User: The target is the DUF1854 domain-containing protein from Sulfuriferula.

Target sequence: MLDIIQNAKAQWCYTDSEGQQHVDVVAVRAFPLSAPEQGVSIVSSAGHELQWIEDLAHLDNASQMTLATLLAQREFMPEILSINTVSSYATPSVWAVMTDKGETEFTLKGEEDIRRLTHTRLLIADSNGLQFVINDIEKLDHASRRRLDRFL

Starting minibinder: SEIEKAVSDYLKTGDKKEFAKKMHELVKKAFKEGDKELKKEIATKFSQALIEKGEEASAPNLLFILNAFN

Co-folded model of the target and the binder:
Amino acid sequence: MLDIIQNAKAQWCYTDSEGQQHVDVVAVRAFPLSAPEQGVSIVSSAGHELQWIEDLAHLDNASQMTLATLLAQREFMPEILSINTVSSYATPSVWAVMTDKGETEFTLKGEEDIRRLTHTRLLIADSNGLQFVINDIEKLDHASRRRLDRFL
Amino acid sequence: SEIEKAVSDYLKTGDKKEFAKKMHELVKKAFKEGDKELKKEIATKFSQALIEKGEEASAPNLLFILNAFN
């Protein structure tokens, strides 16, 4: 049974087996498309794993429903549509981006946090562990592409 | 090595549950021992195995899970 509830600020809180409450947690699936019930991690706001769940089917029904809600929030993976500014071409660098979920800023800790998935697709992890995707670098505007290329 | 065994087993069987379990066990060990090179090897080889099995869409989440041990 997982102890996950929302507080008055609509933040999801996980209480661990030792009774310690962790505010503003996320959950992530290892295989979000092909095996969504196999391998789920609950992660703190500081980016550290709190709980590993091998198989969601072993949880009680209430826990599965609550976790499904929390997982849906993490499956929020913004697509970067443009890179509007970067604070520096040396890392750490603060990127101001437009995404399909709206404008936001994040901190790129190091160039190693930019991972090439294909010739045109990149994954970028921010300093807090939030994942951003560039689905096709060839569709970026010229200014965004020039900014990106300085980190590649 | 344990990494090569886990990858080989996944490439043969497609068993995602066992693959995720072995990945998690290995990264937890690497974190406990402070072995940053082992963590990099896990990330590289497990991601390559995902690509070989046509599961590249899972790589971002797997890397997020690995990075929860830092």

Expert: Every structure and outcome here is a prediction, with no binding measurements involved.

User: What happens on changing the binder's Leu50 to Thr?

Expert: Leu50 to Thr is predicted to weaken binding greatly. In the parent, here the starting design, Leu50 sits in helix 3 and rests against the target's Phe31. The mutant cannot be placed reliably on the target. Threonine is shorter and more polar, so it probably covers that aromatic ring less well.

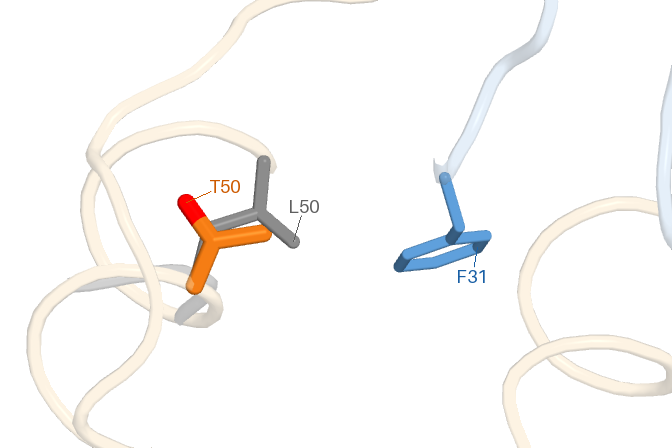
Leu50 to Thr overlaid on the parent's pose near target Phe31, with the old side chain gray, the new one orange and the target blue. These views use one predicted model apiece and draw its polar contacts as dashes; the discussion ignores those that don't recur across predictions.

User: What about Ser58 to Arg, Asn61 to Trp and Leu63 to Tyr together?

Expert: This mutant is a far poorer predicted binder. All three positions lie in helix 4. In the parent, Ser58 touches target Phe31 and Leu63 grazes target Arg115, while Asn61 nestles against the target's Val28, Arg29 and Pro32 and hydrogen bonds to the Arg29 backbone. No dependable complex emerges for the mutant. Three larger side chains may crowd the interface, but their effects cannot be separated.

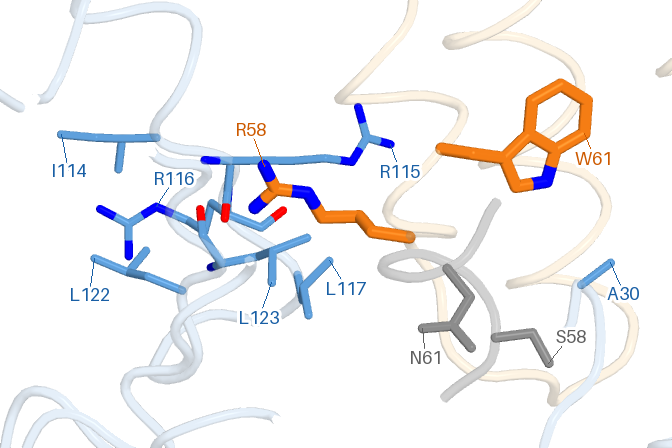
Asn61 to Trp and Ser58 to Arg on the parent's pose, with target residues including Ala30, Arg115, Leu117 and Leu123.

User: How does Ala43 to Glu fare?

Expert: It underperforms the parent in silico. Ala43, in helix 3, has no consistent contact with the target, and the mutant's placement is uncertain, so contacts do not explain the result. A larger, charged side chain might disturb the binder's own packing.

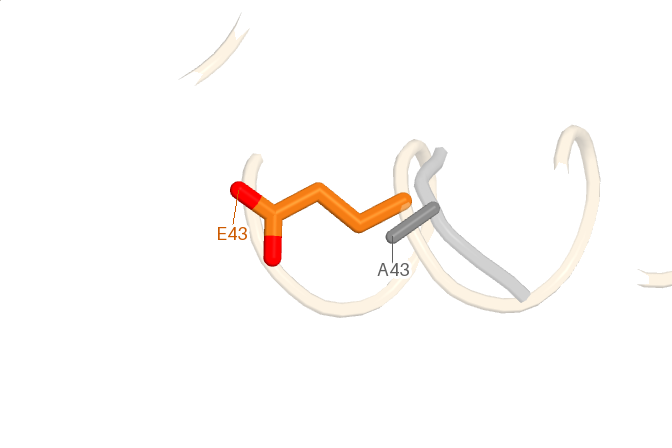
Ala43 to Glu, with no target residue near enough to show.

User: Suppose the edits are His24 to Trp, Ser58 to Met and Pro60 to Tyr.

Expert: Predicted affinity decreases sharply. The parent's His24, in helix 2, hydrogen bonds to target Glu49 and lies against target Trp52. In helix 4, Ser58 meets target Phe31, and Pro60 fits against the target's hydrophobic Met77, Leu117 and Leu123. The mutant has no trustworthy bound arrangement. Added bulk could be hard to accommodate at these sites, though no single edit can be blamed.

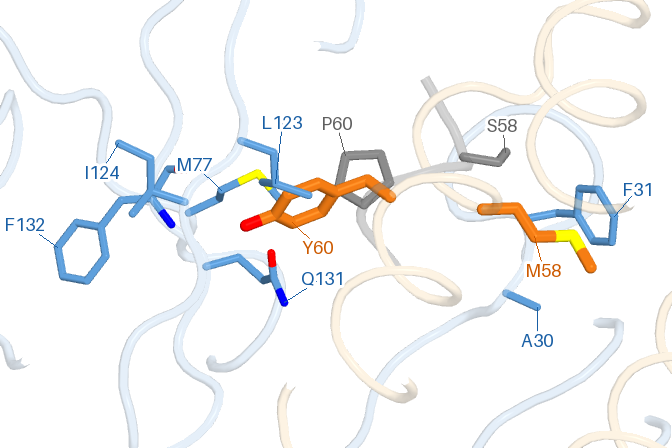
Pro60 to Tyr and Ser58 to Met on the parent's pose, with target residues including Phe31, Met77, Leu123 and Gln131.

User: And Glu55 to Phe?

Expert: That edit is predicted to be strongly deleterious. Glu55, in the loop before helix 4, hydrogen bonds to the target's Ser34. Where the mutant would sit is unclear, but a phenyl ring cannot replace a carboxylate as a hydrogen bond partner, which may account for the loss.

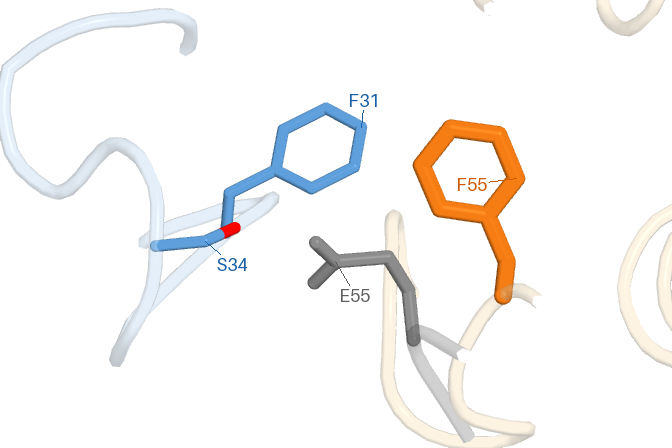
Glu55 to Phe on the parent's pose, beside target Phe31 and Ser34.

User: What comes of combining Ser47 to Asp, Glu55 to Thr and Asn61 to Ser?

Expert: The combination underperforms in silico by a wide margin. Ser47, in helix 3, makes no lasting target contact, whereas Glu55 and Asn61 hydrogen bond to the target's Ser34 and Arg29 backbone, respectively. The mutant's binding mode is unresolved. Threonine and serine can form hydrogen bonds too, but may be too short to reach the same partners, and the new charge at position 47 could also contribute.

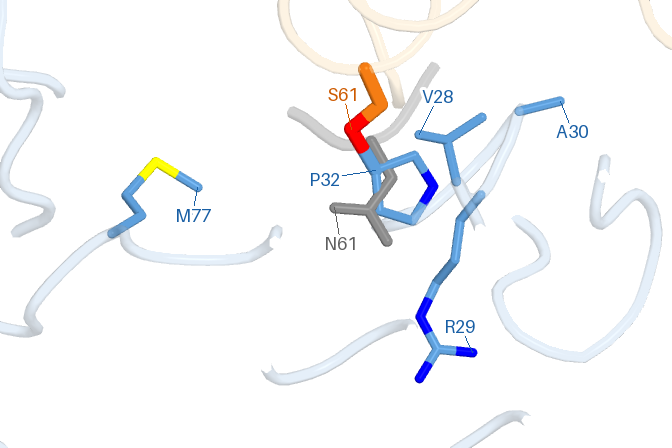
Asn61 to Ser among target Val28, Arg29, Ala30, Pro32 and Met77.

User: What does Asn70 to Asp do?

Expert: It makes a poorer predicted binder. Asn70, the binder's C-terminal residue, only brushes the target's Gly47 and His48, and the mutant is not docked with any certainty. Such faint contacts explain little, though extra negative charge may be unwelcome near the target loop that carries Glu49.

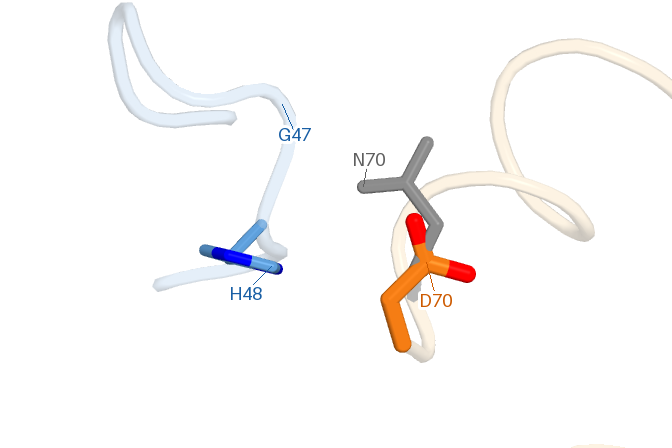
Asn70 to Asp beside target Gly47 and His48.

User: How about Ala57 to Glu?

Expert: Ala57 to Glu is predicted to strengthen binding, and this mutant becomes the parent. Near the start of helix 4, Ala57 scarcely reaches the target's Pro32 and Leu33, whereas Glu57 settles against Leu33. Its methylene groups plausibly supply the packing while the carboxylate stays in water. A negative charge also tends to stabilize the N-terminal end of a helix.

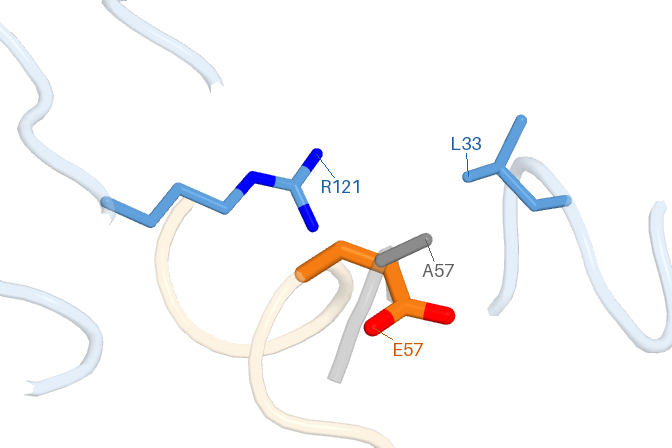
Ala57 to Glu with target Leu33 and Arg121.

User: What follows from Lys21 to Gln, Glu55 to Asp and Ser58 to Asn?

Expert: Together they are predicted to be highly deleterious relative to the new parent. There, Lys21 in helix 2 lies against target Glu54, Glu55 bonds to target Ser34, and Ser58 touches target Phe31. The mutant lacks a reliable position on the target. The edits look conservative, yet they remove a positive charge beside an acidic residue, shorten a hydrogen bond partner and enlarge a small contact residue. Any of these might matter.

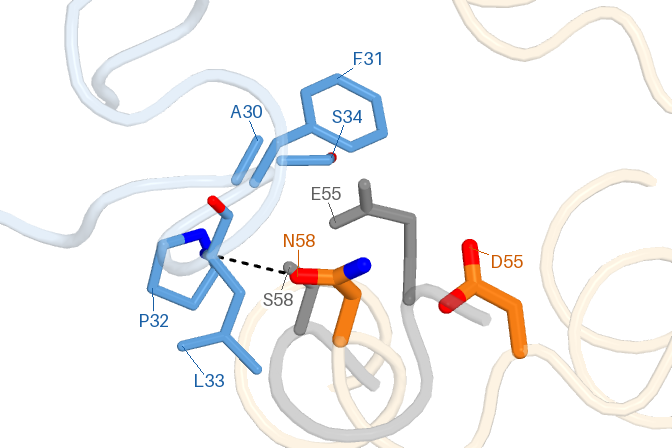
Ser58 to Asn and Glu55 to Asp along the target loop from Ala30 to Ser34.

User: And Val27 to Gln, Lys36 to Glu and Leu62 to Phe?

Expert: This mutant outperforms the parent in silico, so all three edits are carried forward alongside Glu57. Position 27 in helix 2 and position 36 in helix 3 have no persistent target contact before or after. Leu62 in helix 4 has none either, but Phe62 reaches the target's Ala30 and Phe31, while the binder's Phe19 loses its contact with Phe31. The new aromatic packing is a plausible source of the gain, although no mutant tests it alone.

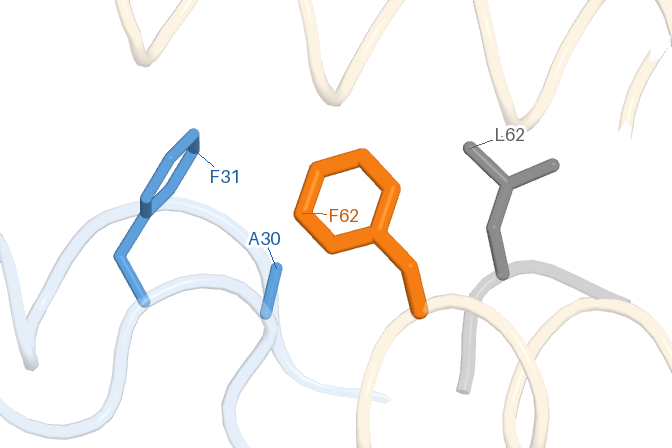
Leu62 to Phe beside target Ala30 and Phe31.

User: What is the effect of Lys16 to Ile?

Expert: Predicted affinity decreases steeply. Lys16, in helix 2, lies along the target's Phe31, Ser34 and Ala35, and with isoleucine no convincing complex is found. Lysine's flexible chain and charged tip may suit this partly polar loop better than a short, branched hydrocarbon does.

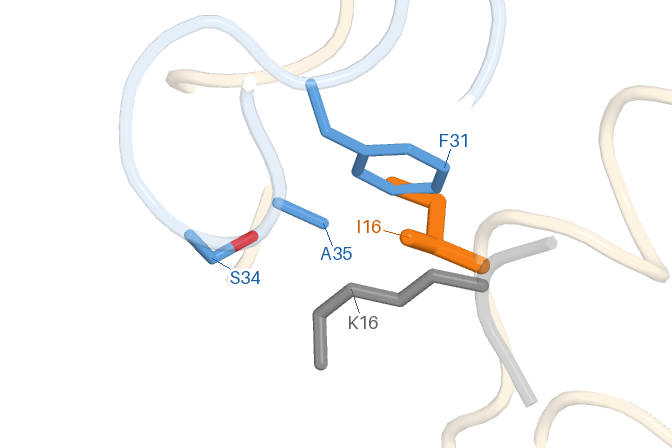
Lys16 to Ile on the parent's pose, with target Phe31, Ser34 and Ala35.

User: How do Lys16 to Tyr, Ile51 to Arg and Phe69 to Asp do together?

Expert: They yield a much poorer predicted binder. In the parent, Lys16 lines the target's Phe31 loop, Ile51 in helix 3 just skims target Leu117, and Phe69 in the tail leans on target Glu49. The mutant's contacts cannot be read with confidence. Aspartate might repel Glu49, and tyrosine may fit the loop less well than lysine, but the individual costs are unknown.

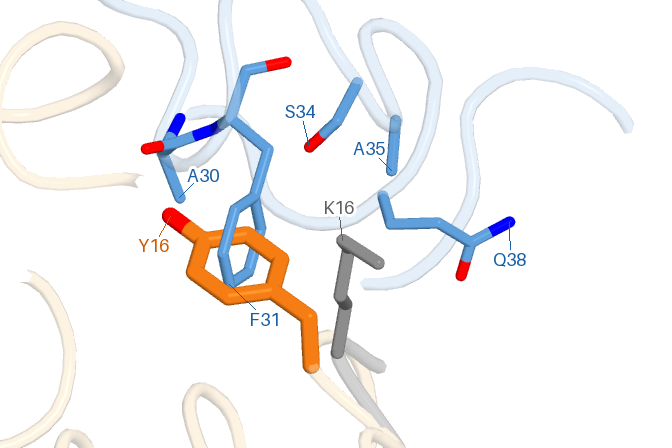
Lys16 to Tyr on the parent's pose, with target Ala30, Phe31, Ser34, Ala35 and Gln38.

User: What about Leu50 to Gln?

Expert: It is predicted to weaken binding severely. The parent's Leu50 contacts target Phe31, and the mutant finds no well-defined seat. Glutamine is closer to leucine in size than threonine is, so the two results together suggest that this position needs hydrophobic character as well as reach.

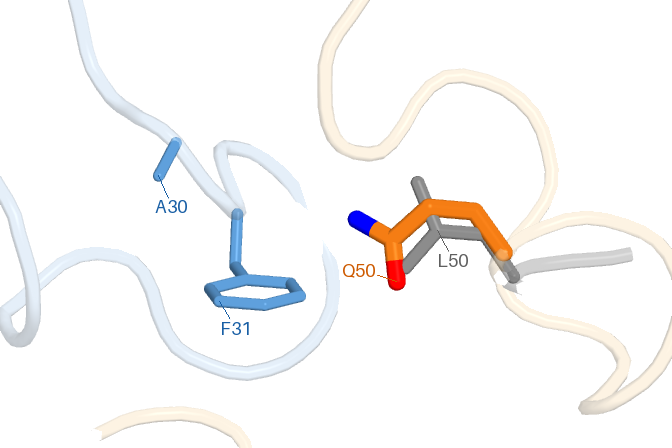
Leu50 to Gln near target Ala30 and Phe31.

User: What happens with Ala68 to Tyr?

Expert: The mutant falls far behind, underperforming the parent in silico. At the end of helix 4, Ala68 tucks against the target's Val43, His48 and Glu49, and its backbone hydrogen bonds to that of Glu49. Tyr68 keeps no stable target contact, and the binder shifts. The binder's Lys17, Lys21 and His24 lose their packing against target Gln38, Glu54 and Glu49, respectively, while Lys17 picks up target Glu54 and binder Asn67 meets target Gly47. The close backbone approach probably leaves no room for a large ring.

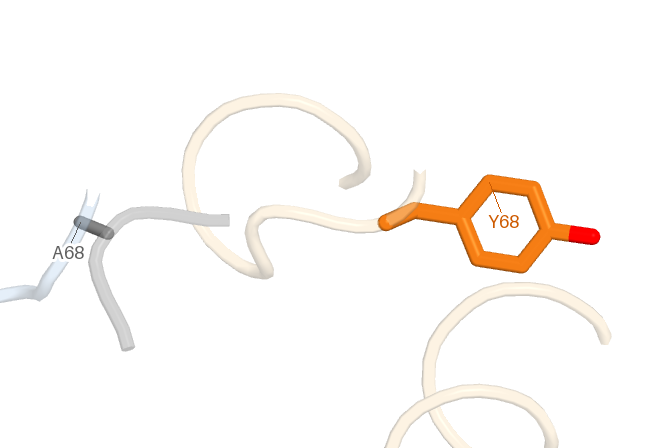
Ala68 to Tyr, with the parent laid onto the mutant's pose and no target residue near enough to show.

User: And Glu57 to Ile?

Expert: Glu57 to Ile is predicted to be very deleterious. Glu57 rests against target Leu33, and the mutant cannot be positioned with confidence. Isoleucine might seem a natural partner for leucine, but hydrophobicity is apparently not enough. Glutamate's charge, or its greater ease in the first turn of a helix, may be what counts.

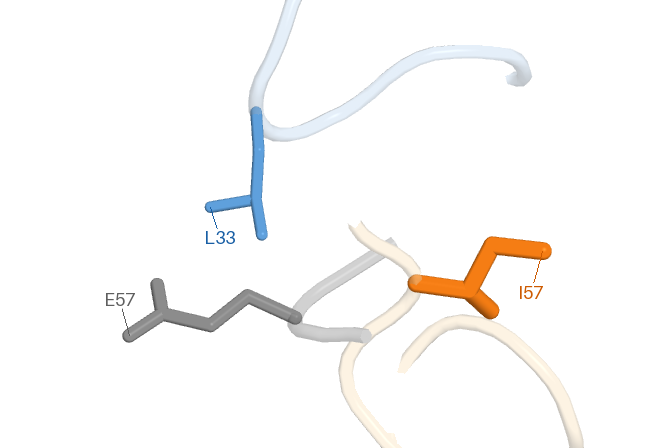
Glu57 to Ile beside target Leu33.

User: How does Lys17 to Leu turn out?

Expert: A large decrease in predicted affinity follows. Lys17, in helix 2, touches the target's Gln38 and forms a salt bridge with its Asp55. Leu17 keeps the Gln38 contact and adds one with target Glu54, but cannot form the bridge. The binder's Asn70 also loses the hydrogen bond it makes in the parent to the backbone of target Gly47. Nonpolar packing seems a poor substitute for positive charge at this acidic patch.

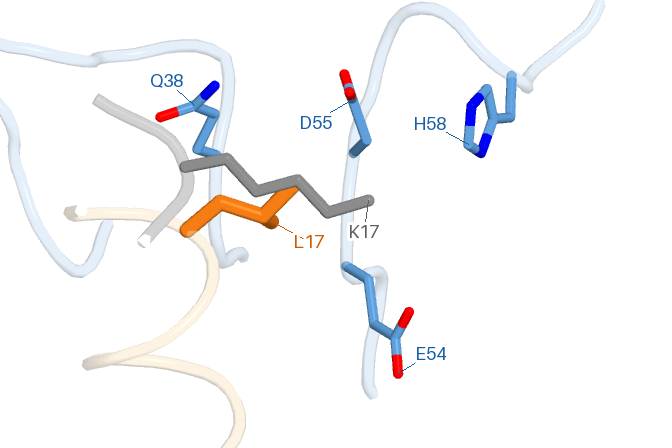
Lys17 to Leu with target Gln38, Glu54, Asp55 and His58.

User: What does His24 to Arg do?

Expert: It gives a far poorer predicted binder. Arg24 turns the histidine's hydrogen bond with target Glu49 into a salt bridge and stays against target Trp52. Elsewhere, the binder's Lys17, Pro60 and Asn61 gain packing with target Glu54, Leu117 and Arg29, respectively. However, binder Lys16 loses its contact with target Ser34, and Lys17 loses both target Gln38 and the salt bridge to target Asp55. The longer arginine may gain its ion pair at the expense of contacts further along helix 2.

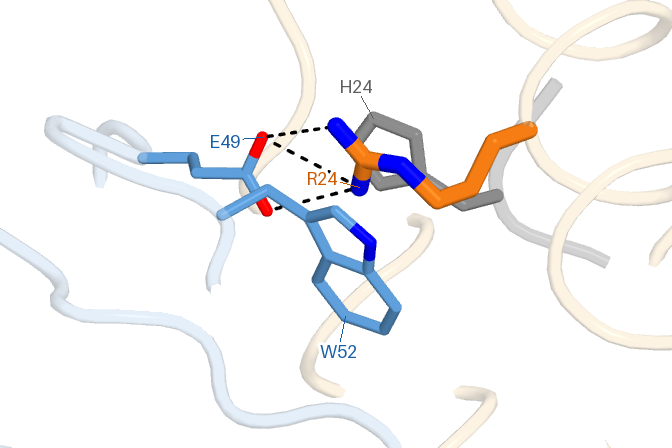
His24 to Arg with target Glu49 and Trp52.

User: What about Phe64 to Val?

Expert: This edit is predicted to weaken binding. From helix 4, Phe64 spans the target's Val26, Val28, Val43, Arg74 and Gln131, whereas Val64 reaches only Val28. Valine is still hydrophobic, but it likely leaves much of this patch on the target's strands uncovered.

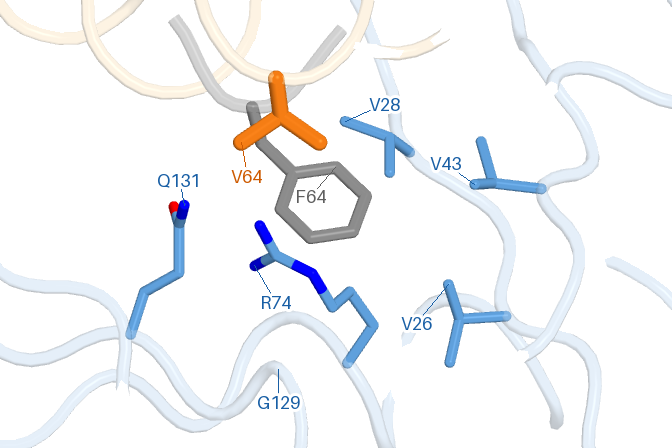
Phe64 to Val with target Val26, Val28, Val43, Arg74, Gly129 and Gln131.

User: Which design comes out best overall?

Expert: The one carrying Val27 to Gln, Lys36 to Glu, Ala57 to Glu and Leu62 to Phe. It is a far better predicted binder than the starting design, and its interface is modelled with confidence.

Final sequence: SEIEKAVSDYLKTGDKKEFAKKMHELQKKAFKEGDEELKKEIATKFSQALIEKGEEESAPNFLFILNAFN

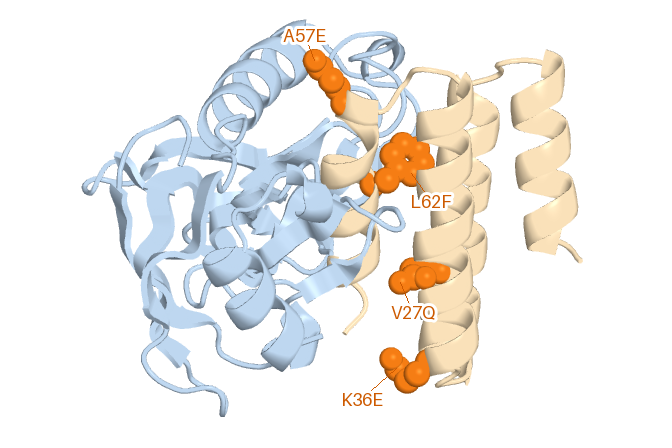
The whole final complex, with the target pale blue, the binder pale orange and the side chains that differ from the start as orange spheres.

User: What does this target want from a binder?

Expert: The predictions favor an interface carried by binder helices 2 and 4, with help from Leu50 in helix 3. Around the target's Phe31 loop, they favor hydrophobic Leu50, flexible Lys16, Glu55 for its hydrogen bond and Glu57 against target Leu33. Aromatic Phe62 fits here too, though its predicted benefit is seen only together with two other edits.

On the target's strands, they favor a broad hydrophobic side chain at binder position 64, and a small one at 68 that lets the backbones pair at neighboring target Glu49. From helix 2, they favor a positive charge at 17 facing target Asp55, and histidine at 24 against target Glu49 and Trp52. The binder's Ser58, Pro60 and Asn61 seem worth keeping, though they are edited only in combinations, while Ala20 and Ile65 contact target Trp52 but go untested.

The predictions argue against polar residues at binder position 50, bulk at 68, a smaller side chain at 64, arginine at 24, and hydrophobic replacements for the charged residues at 16, 17, 55 and 57. They also disfavor acidic residues at 43 and 70.